Engineer: How does a nanobody grip a surface made largely of β-strands, where acidic side chains and exposed backbone lie among small hydrophobic patches? The target is a bacterial protein containing a regulator of ribonuclease activity B domain.

Target sequence: MFTEEKIQKRLDGHIKRNWEILKHLREKGLGLNSAFMTEHHFFAPRQLEAGKLAIALEKKSFNVIEMEPAETKDGHEGWAVIAEVEMTLEAAADPATADELTRLAATFESIYDGWGAEVE

Starting nanobody: EVQLVESGGGLVQAGESLRLSCAASGSVDGLRFFGWYRQPPGKQREGVAAIYSNGITSYAESVKGRFAISKANAKNTVYLQMNSLRPEDTAVYYCKVIAFGVYYWGQGTQVTVSS

In silico complex, binder last:
Amino acid sequence: MFTEEKIQKRLDGHIKRNWEILKHLREKGLGLNSAFMTEHHFFAPRQLEAGKLAIALEKKSFNVIEMEPAETKDGHEGWAVIAEVEMTLEAAADPATADELTRLAATFESIYDGWGAEVE
Amino acid sequence: EVQLVESGGGLVQAGESLRLSCAASGSVDGLRFFGWYRQPPGKQREGVAAIYSNGITSYAESVKGRFAISKANAKNTVYLQMNSLRPEDTAVYYCKVIAFGVYYWGQGTQVTVSS
Repeated sequence: MFTEEKIQKRLDGHIKRNWEILKHLREKGLGLNSAFMTEHHFFAPRQLEAGKLAIALEKKSFNVIEMEPAETKDGHEGWAVIAEVEMTLEAAADPATADELTRLAATFESIYDGWGAEVE
Repeated sequence: EVQLVESGGGLVQAGESLRLSCAASGSVDGLRFFGWYRQPPGKQREGVAAIYSNGITSYAESVKGRFAISKANAKNTVYLQMNSLRPEDTAVYYCKVIAFGVYYWGQGTQVTVSS
């Protein structure tokens, strides 16, 4: 189980990075209120937790498109989970989205790693 | 915007090695995901290897133990070392990165492995 302090630290990191992303996208004039397919990346400690996370994500209307074995840089094994959903870039970068996904992942001892969108 | 240039492809014999490079340029601040994908002849594009945030890596089962992904942070370049190549590794190889929340794809480099 992750501590609330660790959860908040990860959330603060997402909020800061997403704020920089939105600033950059606004400067480029990209339509932040247009919907794109967004991909959200997670890391689970074991196959069981990855499976539970995938089910929970699909109940929130995400489509899980990858579940693959992965390794930390320390050599610990785990599972990479990638889920997609259509949303605006502004919504994907919203602190509320980061909070929801970080805490959802933590329910299954998993980490929310961030997101990307295929704009073309 | 980000431009990606893949290189290092070519024609090799089974059992040989190649190293692919993907150099990112342009607006390269905020790069966080680096992935190699491939499209075999007549098949859908598939994932090969990836580096996620904090150095987490993943590999497709068919290449694990033979391929190694790495990056040179100072050069904004990611590599794919491909050892013990097999004819089934024949494909166009693409790199993919995330910069400021947006995915970018390279144009691909051909790898052909003959028996």

Analyst: It has to cover those patches without leaving polar groups buried and unpaired. All structures and effects on binding here are computed by a model, not measured. Numbering runs sequentially along each chain, without an antibody scheme.

Engineer: The first mutant combines V102N and Y103F in CDR3. What do the original residues do?

Analyst: Val102 rests on the target's Val119. Tyr103 hydrogen-bonds to the target's Glu39 and His41, lies along Gly116 to Glu118, and pairs its backbone with Ala117. The calculation strongly disfavors this mutant, and no reliable bound arrangement emerges. Losing a hydrophobic contact or the tyrosine hydroxyl could matter, but the two cannot be separated.

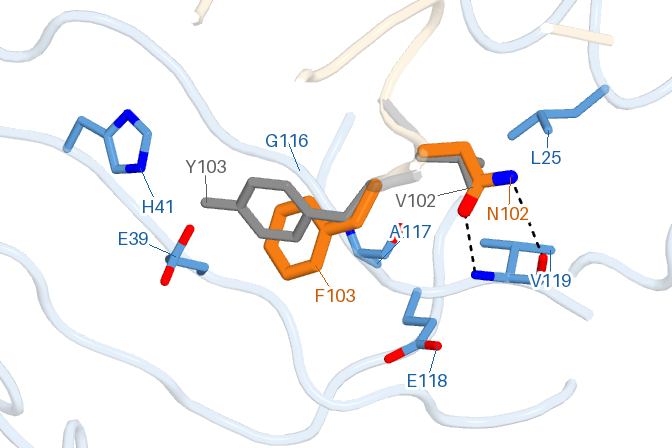
V102N and Y103F near target Glu39, His41 and Val119, with old side chains gray, new ones orange and target residues blue. Here and below, any dashes link polar atoms that lie close in one sampled model; some don't hold up in repeat predictions, and the text doesn't count them.

Engineer: What about R32D in CDR1?

Analyst: Arg32 forms a salt bridge with the target's Asp113 but sits near its like-charged Arg17. Reversing the charge leaves predicted binding about the same. Asp32 pairs with Arg17 instead, and the binder's Asn54 hydrogen-bonds to Asp113. One ion pair apparently substitutes for another, and the starting design remains the current lead.

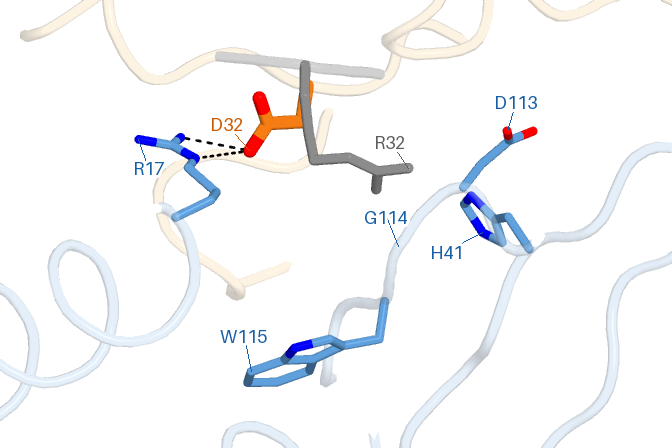
R32D beside target Arg17 and Asp113.

Engineer: And R32F together with I56T?

Analyst: Arg32 has those same charged neighbors, while Ile56 in CDR2 touches the target's Phe43 and Thr72. By the model, this mutant is much more likely to bind, and it becomes the current lead. Phe32 lies against the target's His41, Asp113 and Gly114, and Thr56 retains Phe43. The binder's Tyr37 and Tyr52 gain hydrogen bonds to Glu66 and His41 respectively, though its Tyr103 loses the one to Glu39. An uncharged ring may suit a spot between opposite charges, but neither swap can take sole credit.

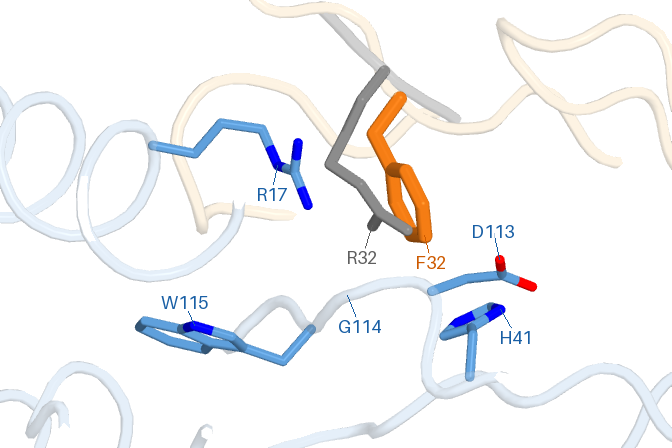
R32F with target Arg17, His41, Asp113 and Gly114.

Engineer: With both carried forward, what does F33Y do?

Analyst: Phe33 in CDR1 leans on the target's His41. The calculation is essentially indifferent to the swap. Tyr33 keeps that contact, and its hydroxyl seems to find no partner, so the current lead stands.

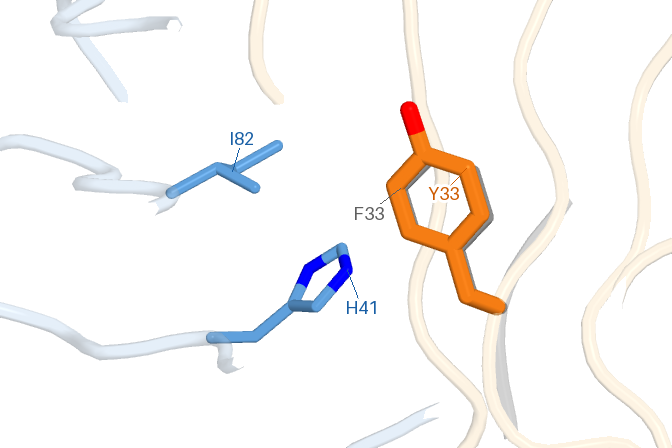
F33Y near target His41 and Ile82.

Engineer: How about K96I with V102A, both in CDR3?

Analyst: Lys96 makes a salt bridge to the target's Glu39, and Val102 covers its Val119. The pair is heavily disfavored by the calculation. Ile96 has no lasting target contact, and Ala102 only grazes Ala117 and Val119. Removing the acid's countercharge and shrinking a hydrophobic contact are both plausible causes.

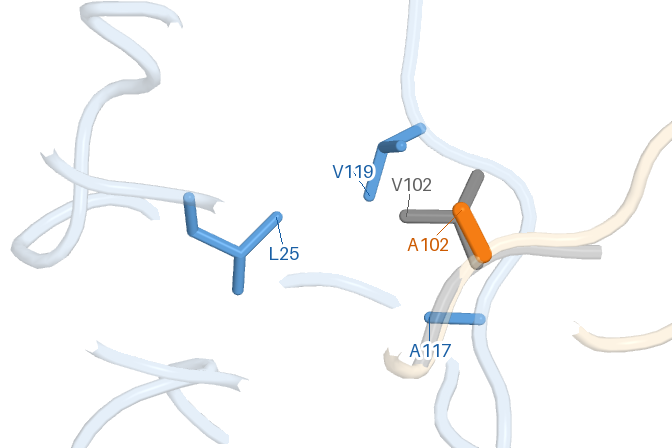
V102A near target Leu25, Ala117 and Val119.

Engineer: What happens with T57D and F100L?

Analyst: Thr57 in CDR2 pairs its backbone with the target's Glu71, and Phe100 in CDR3 sits against His24 on a target helix. This mutant is less likely to bind, by the model. Both contacts survive, but the binder's Tyr37 and Tyr52 lose their hydrogen bonds to Glu66 and His41. Asp57 may be unwelcome beside an acidic strand, although the smaller leucine could also contribute.

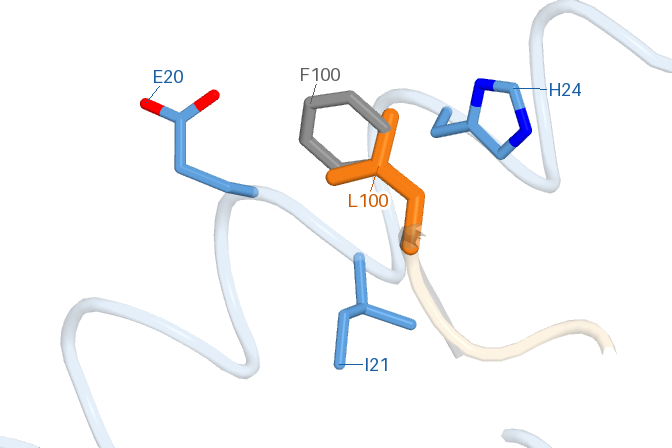
F100L beside target Glu20, Ile21 and His24.

Engineer: Take S58T with Y103W.

Analyst: Ser58 in CDR2 touches the target's Ala70. Tyr103 lies over Glu39 and Gly116 to Glu118, with its backbone bond to Ala117. The calculation disfavors the combination. Both replacements keep those contacts, while the binder's Tyr59 loses its backbone bond to the target's Pro69. Extra bulk at either position might shift the fit, but the contacts do not settle which.

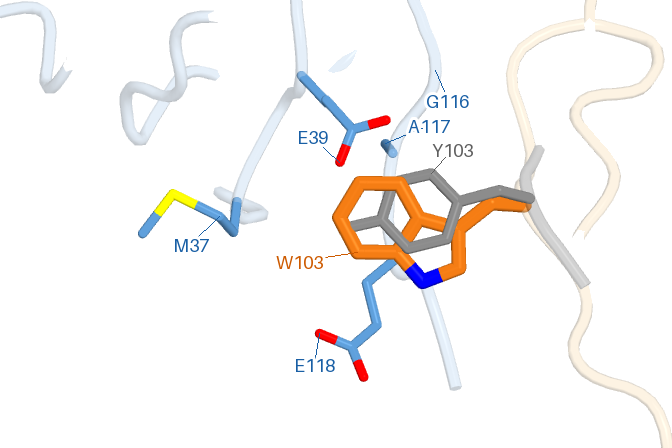
Y103W among target Met37, Glu39 and Gly116 to Glu118.

Engineer: What about Y59P on its own?

Analyst: Tyr59, in CDR2, supplies that backbone hydrogen bond to the target's Pro69. Binding becomes far less likely, by the model. Pro59 scarcely reaches Pro69, although the binder's Ser58 now bonds to that residue's backbone. Proline has no amide hydrogen to donate and restricts backbone angles, so it probably distorts this stretch of strand pairing.

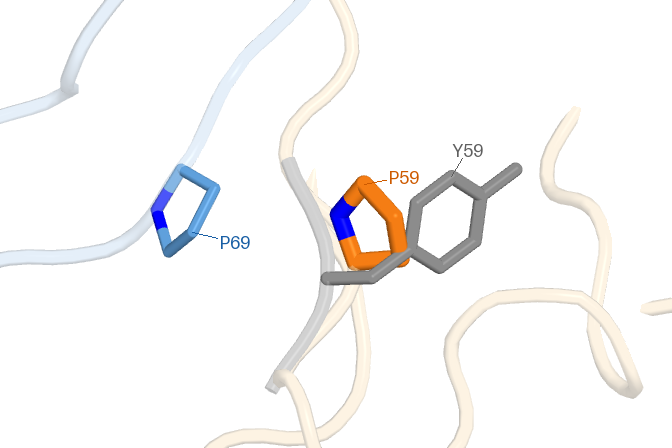
Y59P opposite target Pro69.

Engineer: Suppose two phenylalanines become isoleucines, F32I and F100I.

Analyst: Phe32 covers the target's His41, Asp113 and Gly114, and Phe100 meets its His24. The calculation disfavors this mutant by a wide margin. Ile100 still touches His24, but Ile32 contacts Arg17 in place of the ring's partners. That suggests flat shape matters at 32 beyond hydrophobicity, though branching at 100 may carry its own cost.

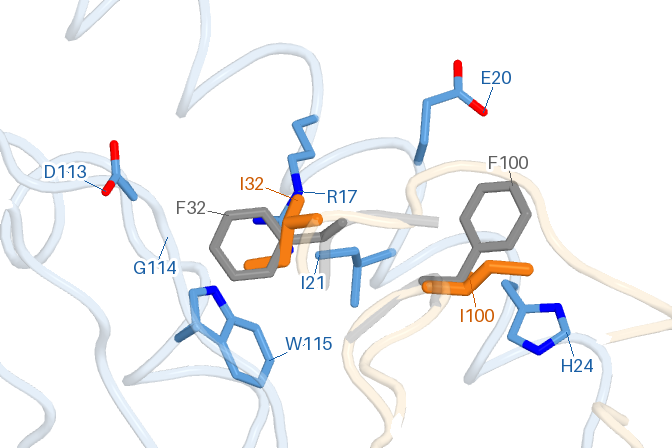
F32I and F100I with target Arg17, Ile21, His24, Asp113 and Gly114.

Engineer: And N54F in CDR2?

Analyst: Asn54 only brushes the target's Lys73 and Asp113. With phenylalanine there, the model makes binding much less likely. The ring presses on Asp113, and the binder's Tyr52 loses its hydrogen bond to His41. It may screen the carboxylate from water while disturbing the loop.

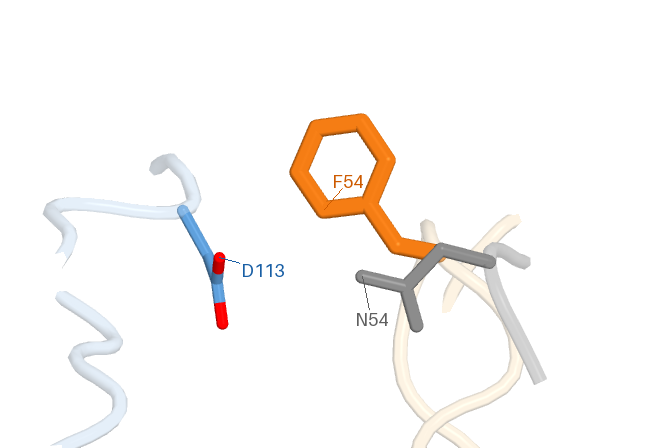
N54F next to target Asp113.

Engineer: What does Y103I do?

Analyst: In the current lead, Tyr103 spans the target's Glu39 and Gly116 to Glu118 and is backbone-bonded to Ala117. The swap is strongly favored by the calculation, making this mutant the current lead. Ile103 preserves all those contacts, and the binder's framework Trp105 gains a hydrogen bond to Glu118. A compact, β-branched residue probably suits the strand pairing, and the tyrosine hydroxyl had already lost its bond to Glu39.

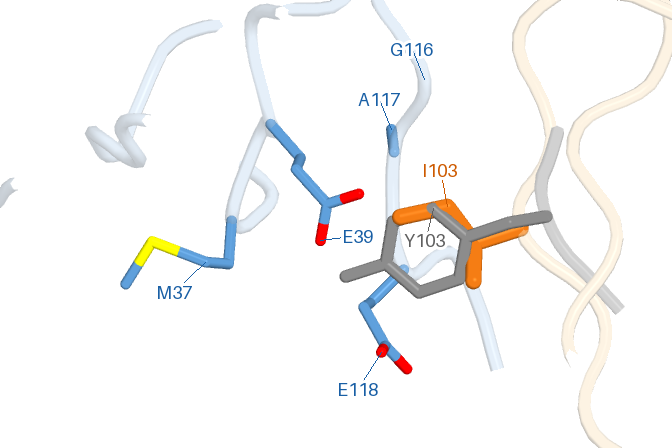
Y103I among target Met37, Glu39 and Gly116 to Glu118.

Engineer: With Ile103 in place, how does F33Y fare?

Analyst: Phe33 still rests on the target's His41. Predicted binding is again practically unchanged, and the swap is not kept. Tyr33 holds the same contact, while the binder's Ile98 picks up Gly116. In both backgrounds, either ring appears to serve.

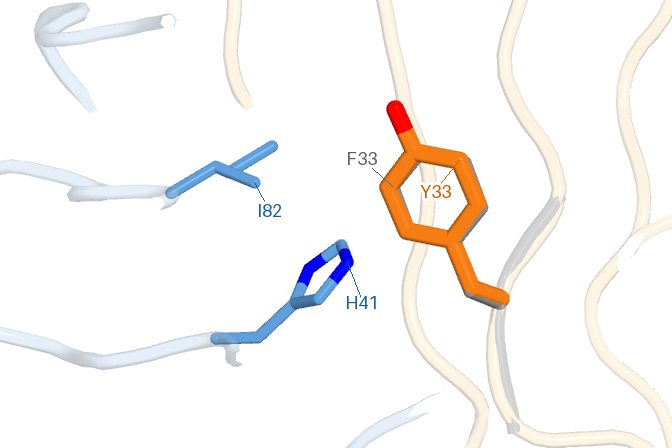
F33Y alongside target His41 and Ile82.

Engineer: What about T57F with Y59H?

Analyst: These binder positions make backbone bonds to the target's Glu71 and Pro69 respectively. The mutant is neither favored nor disfavored by the calculation, so the current lead stays. Phe57 keeps its bond and adds packing on Glu71, while His59 loses its bond and only skims Glu68 and Pro69. A gain may offset a loss. Alternatively, that bond is dispensable, and proline's earlier penalty came mainly from its geometry.

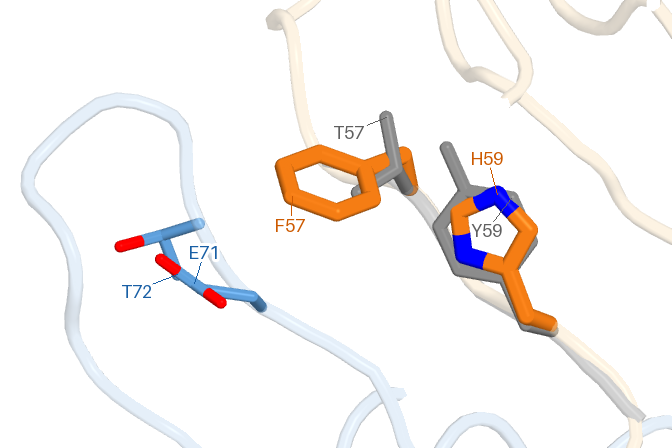
T57F and Y59H near target Glu71 and Thr72.

Engineer: And G101L in CDR3?

Analyst: Gly101 bonds through its backbone to the target's Ala117. Leucine here is disfavored by the calculation. It keeps the bond and adds contacts with the target's Ile21 and Trp115, so the contacts alone do not explain the result. The loop may need a backbone shape that glycine adopts more easily.

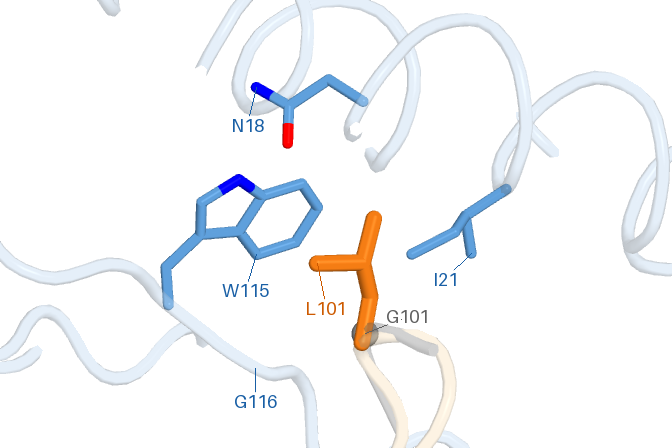
G101L near target Asn18, Ile21, Trp115 and Gly116.

Engineer: How does V102L compare?

Analyst: Val102 sits on the target's Val119. By the model, the mutant is about as likely to bind as the current lead, which is retained. Leu102 reaches Leu25 and Leu30 as well as Val119. The patch seems to accommodate a longer hydrophobic side chain without rewarding it.

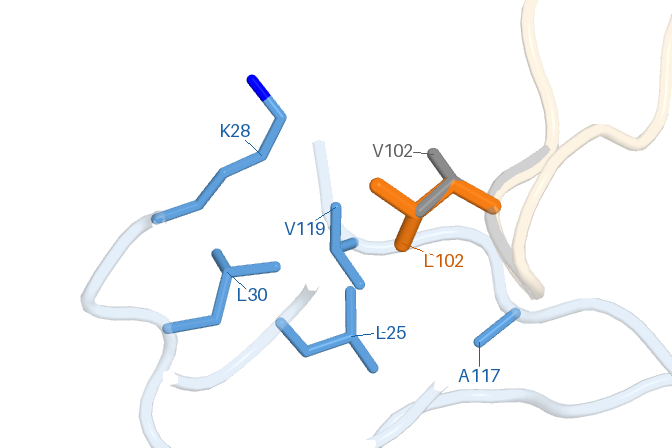
V102L with target Leu25, Leu30 and Val119.

Engineer: What about S53D in CDR2?

Analyst: Ser53 hydrogen-bonded to the target's Asp113 in the starting design, but has no persistent contact in the current lead. The calculation shows no real preference, and serine stays. Asp53 also lacks a steady partner, so its charge probably remains in water.

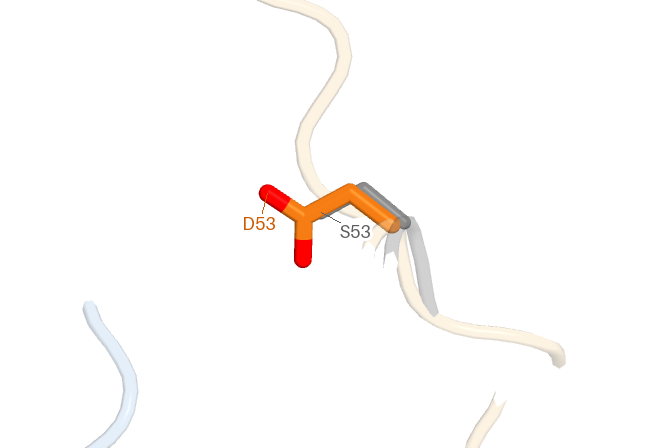
S53D, with no target residue close enough to be drawn.

Engineer: And F100L by itself?

Analyst: Phe100 lies against Ile21 and His24 on the target's helix. The swap makes little difference to predicted binding and is not adopted. Leu100 keeps His24 and lets go of Ile21, so a ring seems optional. This points toward T57D as the burden in the earlier pair, though that mutant had a different background.

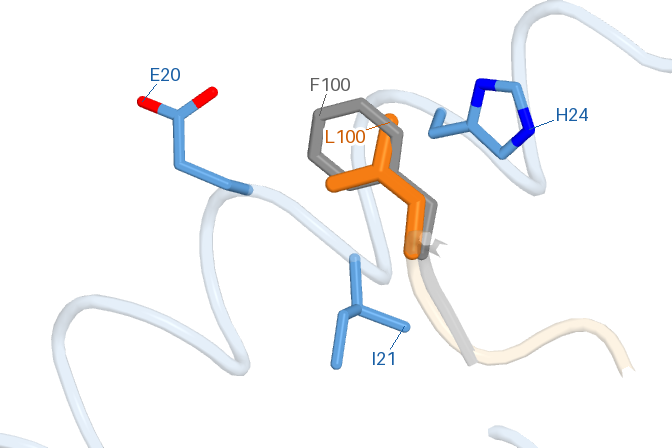
F100L facing target Glu20, Ile21 and His24.

Engineer: Which design comes out best overall?

Analyst: The one carrying R32F, I56T and Y103I. By the model, it is far more likely to bind than the starting nanobody, and its interface is predicted with confidence.

Final sequence: EVQLVESGGGLVQAGESLRLSCAASGSVDGLFFFGWYRQPPGKQREGVAAIYSNGTTSYAESVKGRFAISKANAKNTVYLQMNSLRPEDTAVYYCKVIAFGVIYWGQGTQVTVSS

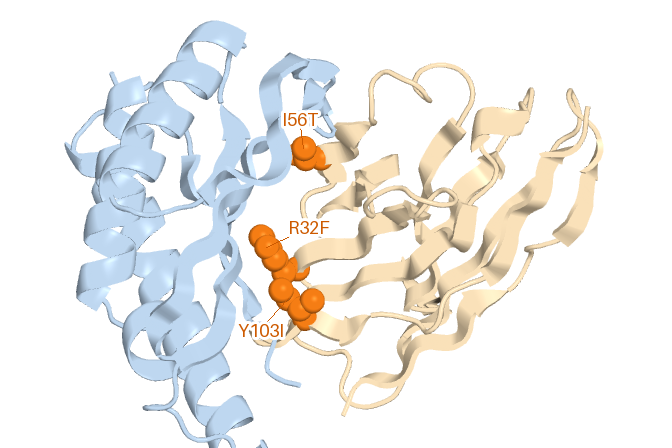
The final complex, with the target pale blue, the binder pale orange and side chains that differ from the start as orange spheres.

Engineer: So what does this target want from a binder?

Analyst: The predictions favor backbone pairing in two regions: binder positions 101 and 103 with the target's Ala117, and 57 and 59 with its Glu71 and Pro69. They prefer glycine at 101, valine or leucine at 102, and isoleucine over tyrosine at 103, the one gain traced to a single swap. Phenylalanine or leucine serves at 100, against the helix.

Around the target's His41, the best design places the aromatic Phe32, Phe33 and Tyr52, with tyrosine equally acceptable at 33. The support for Phe32, for Thr56 against the target's Phe43, and for Lys96 opposite its Glu39 comes from paired swaps and is less certain. The binder's Tyr37 and Trp105 hydrogen-bond to the target's Glu66 and Glu118, though neither is varied.

The calculations argue against proline at 59, phenylalanine at 54 and leucine at 101. More tentatively, they discourage an acid at 57, isoleucine at 32, a tiny or polar residue at 102, and tryptophan at 103. They favor side chains that fit the backbone pairing, and added contacts alone do not reliably improve predicted binding.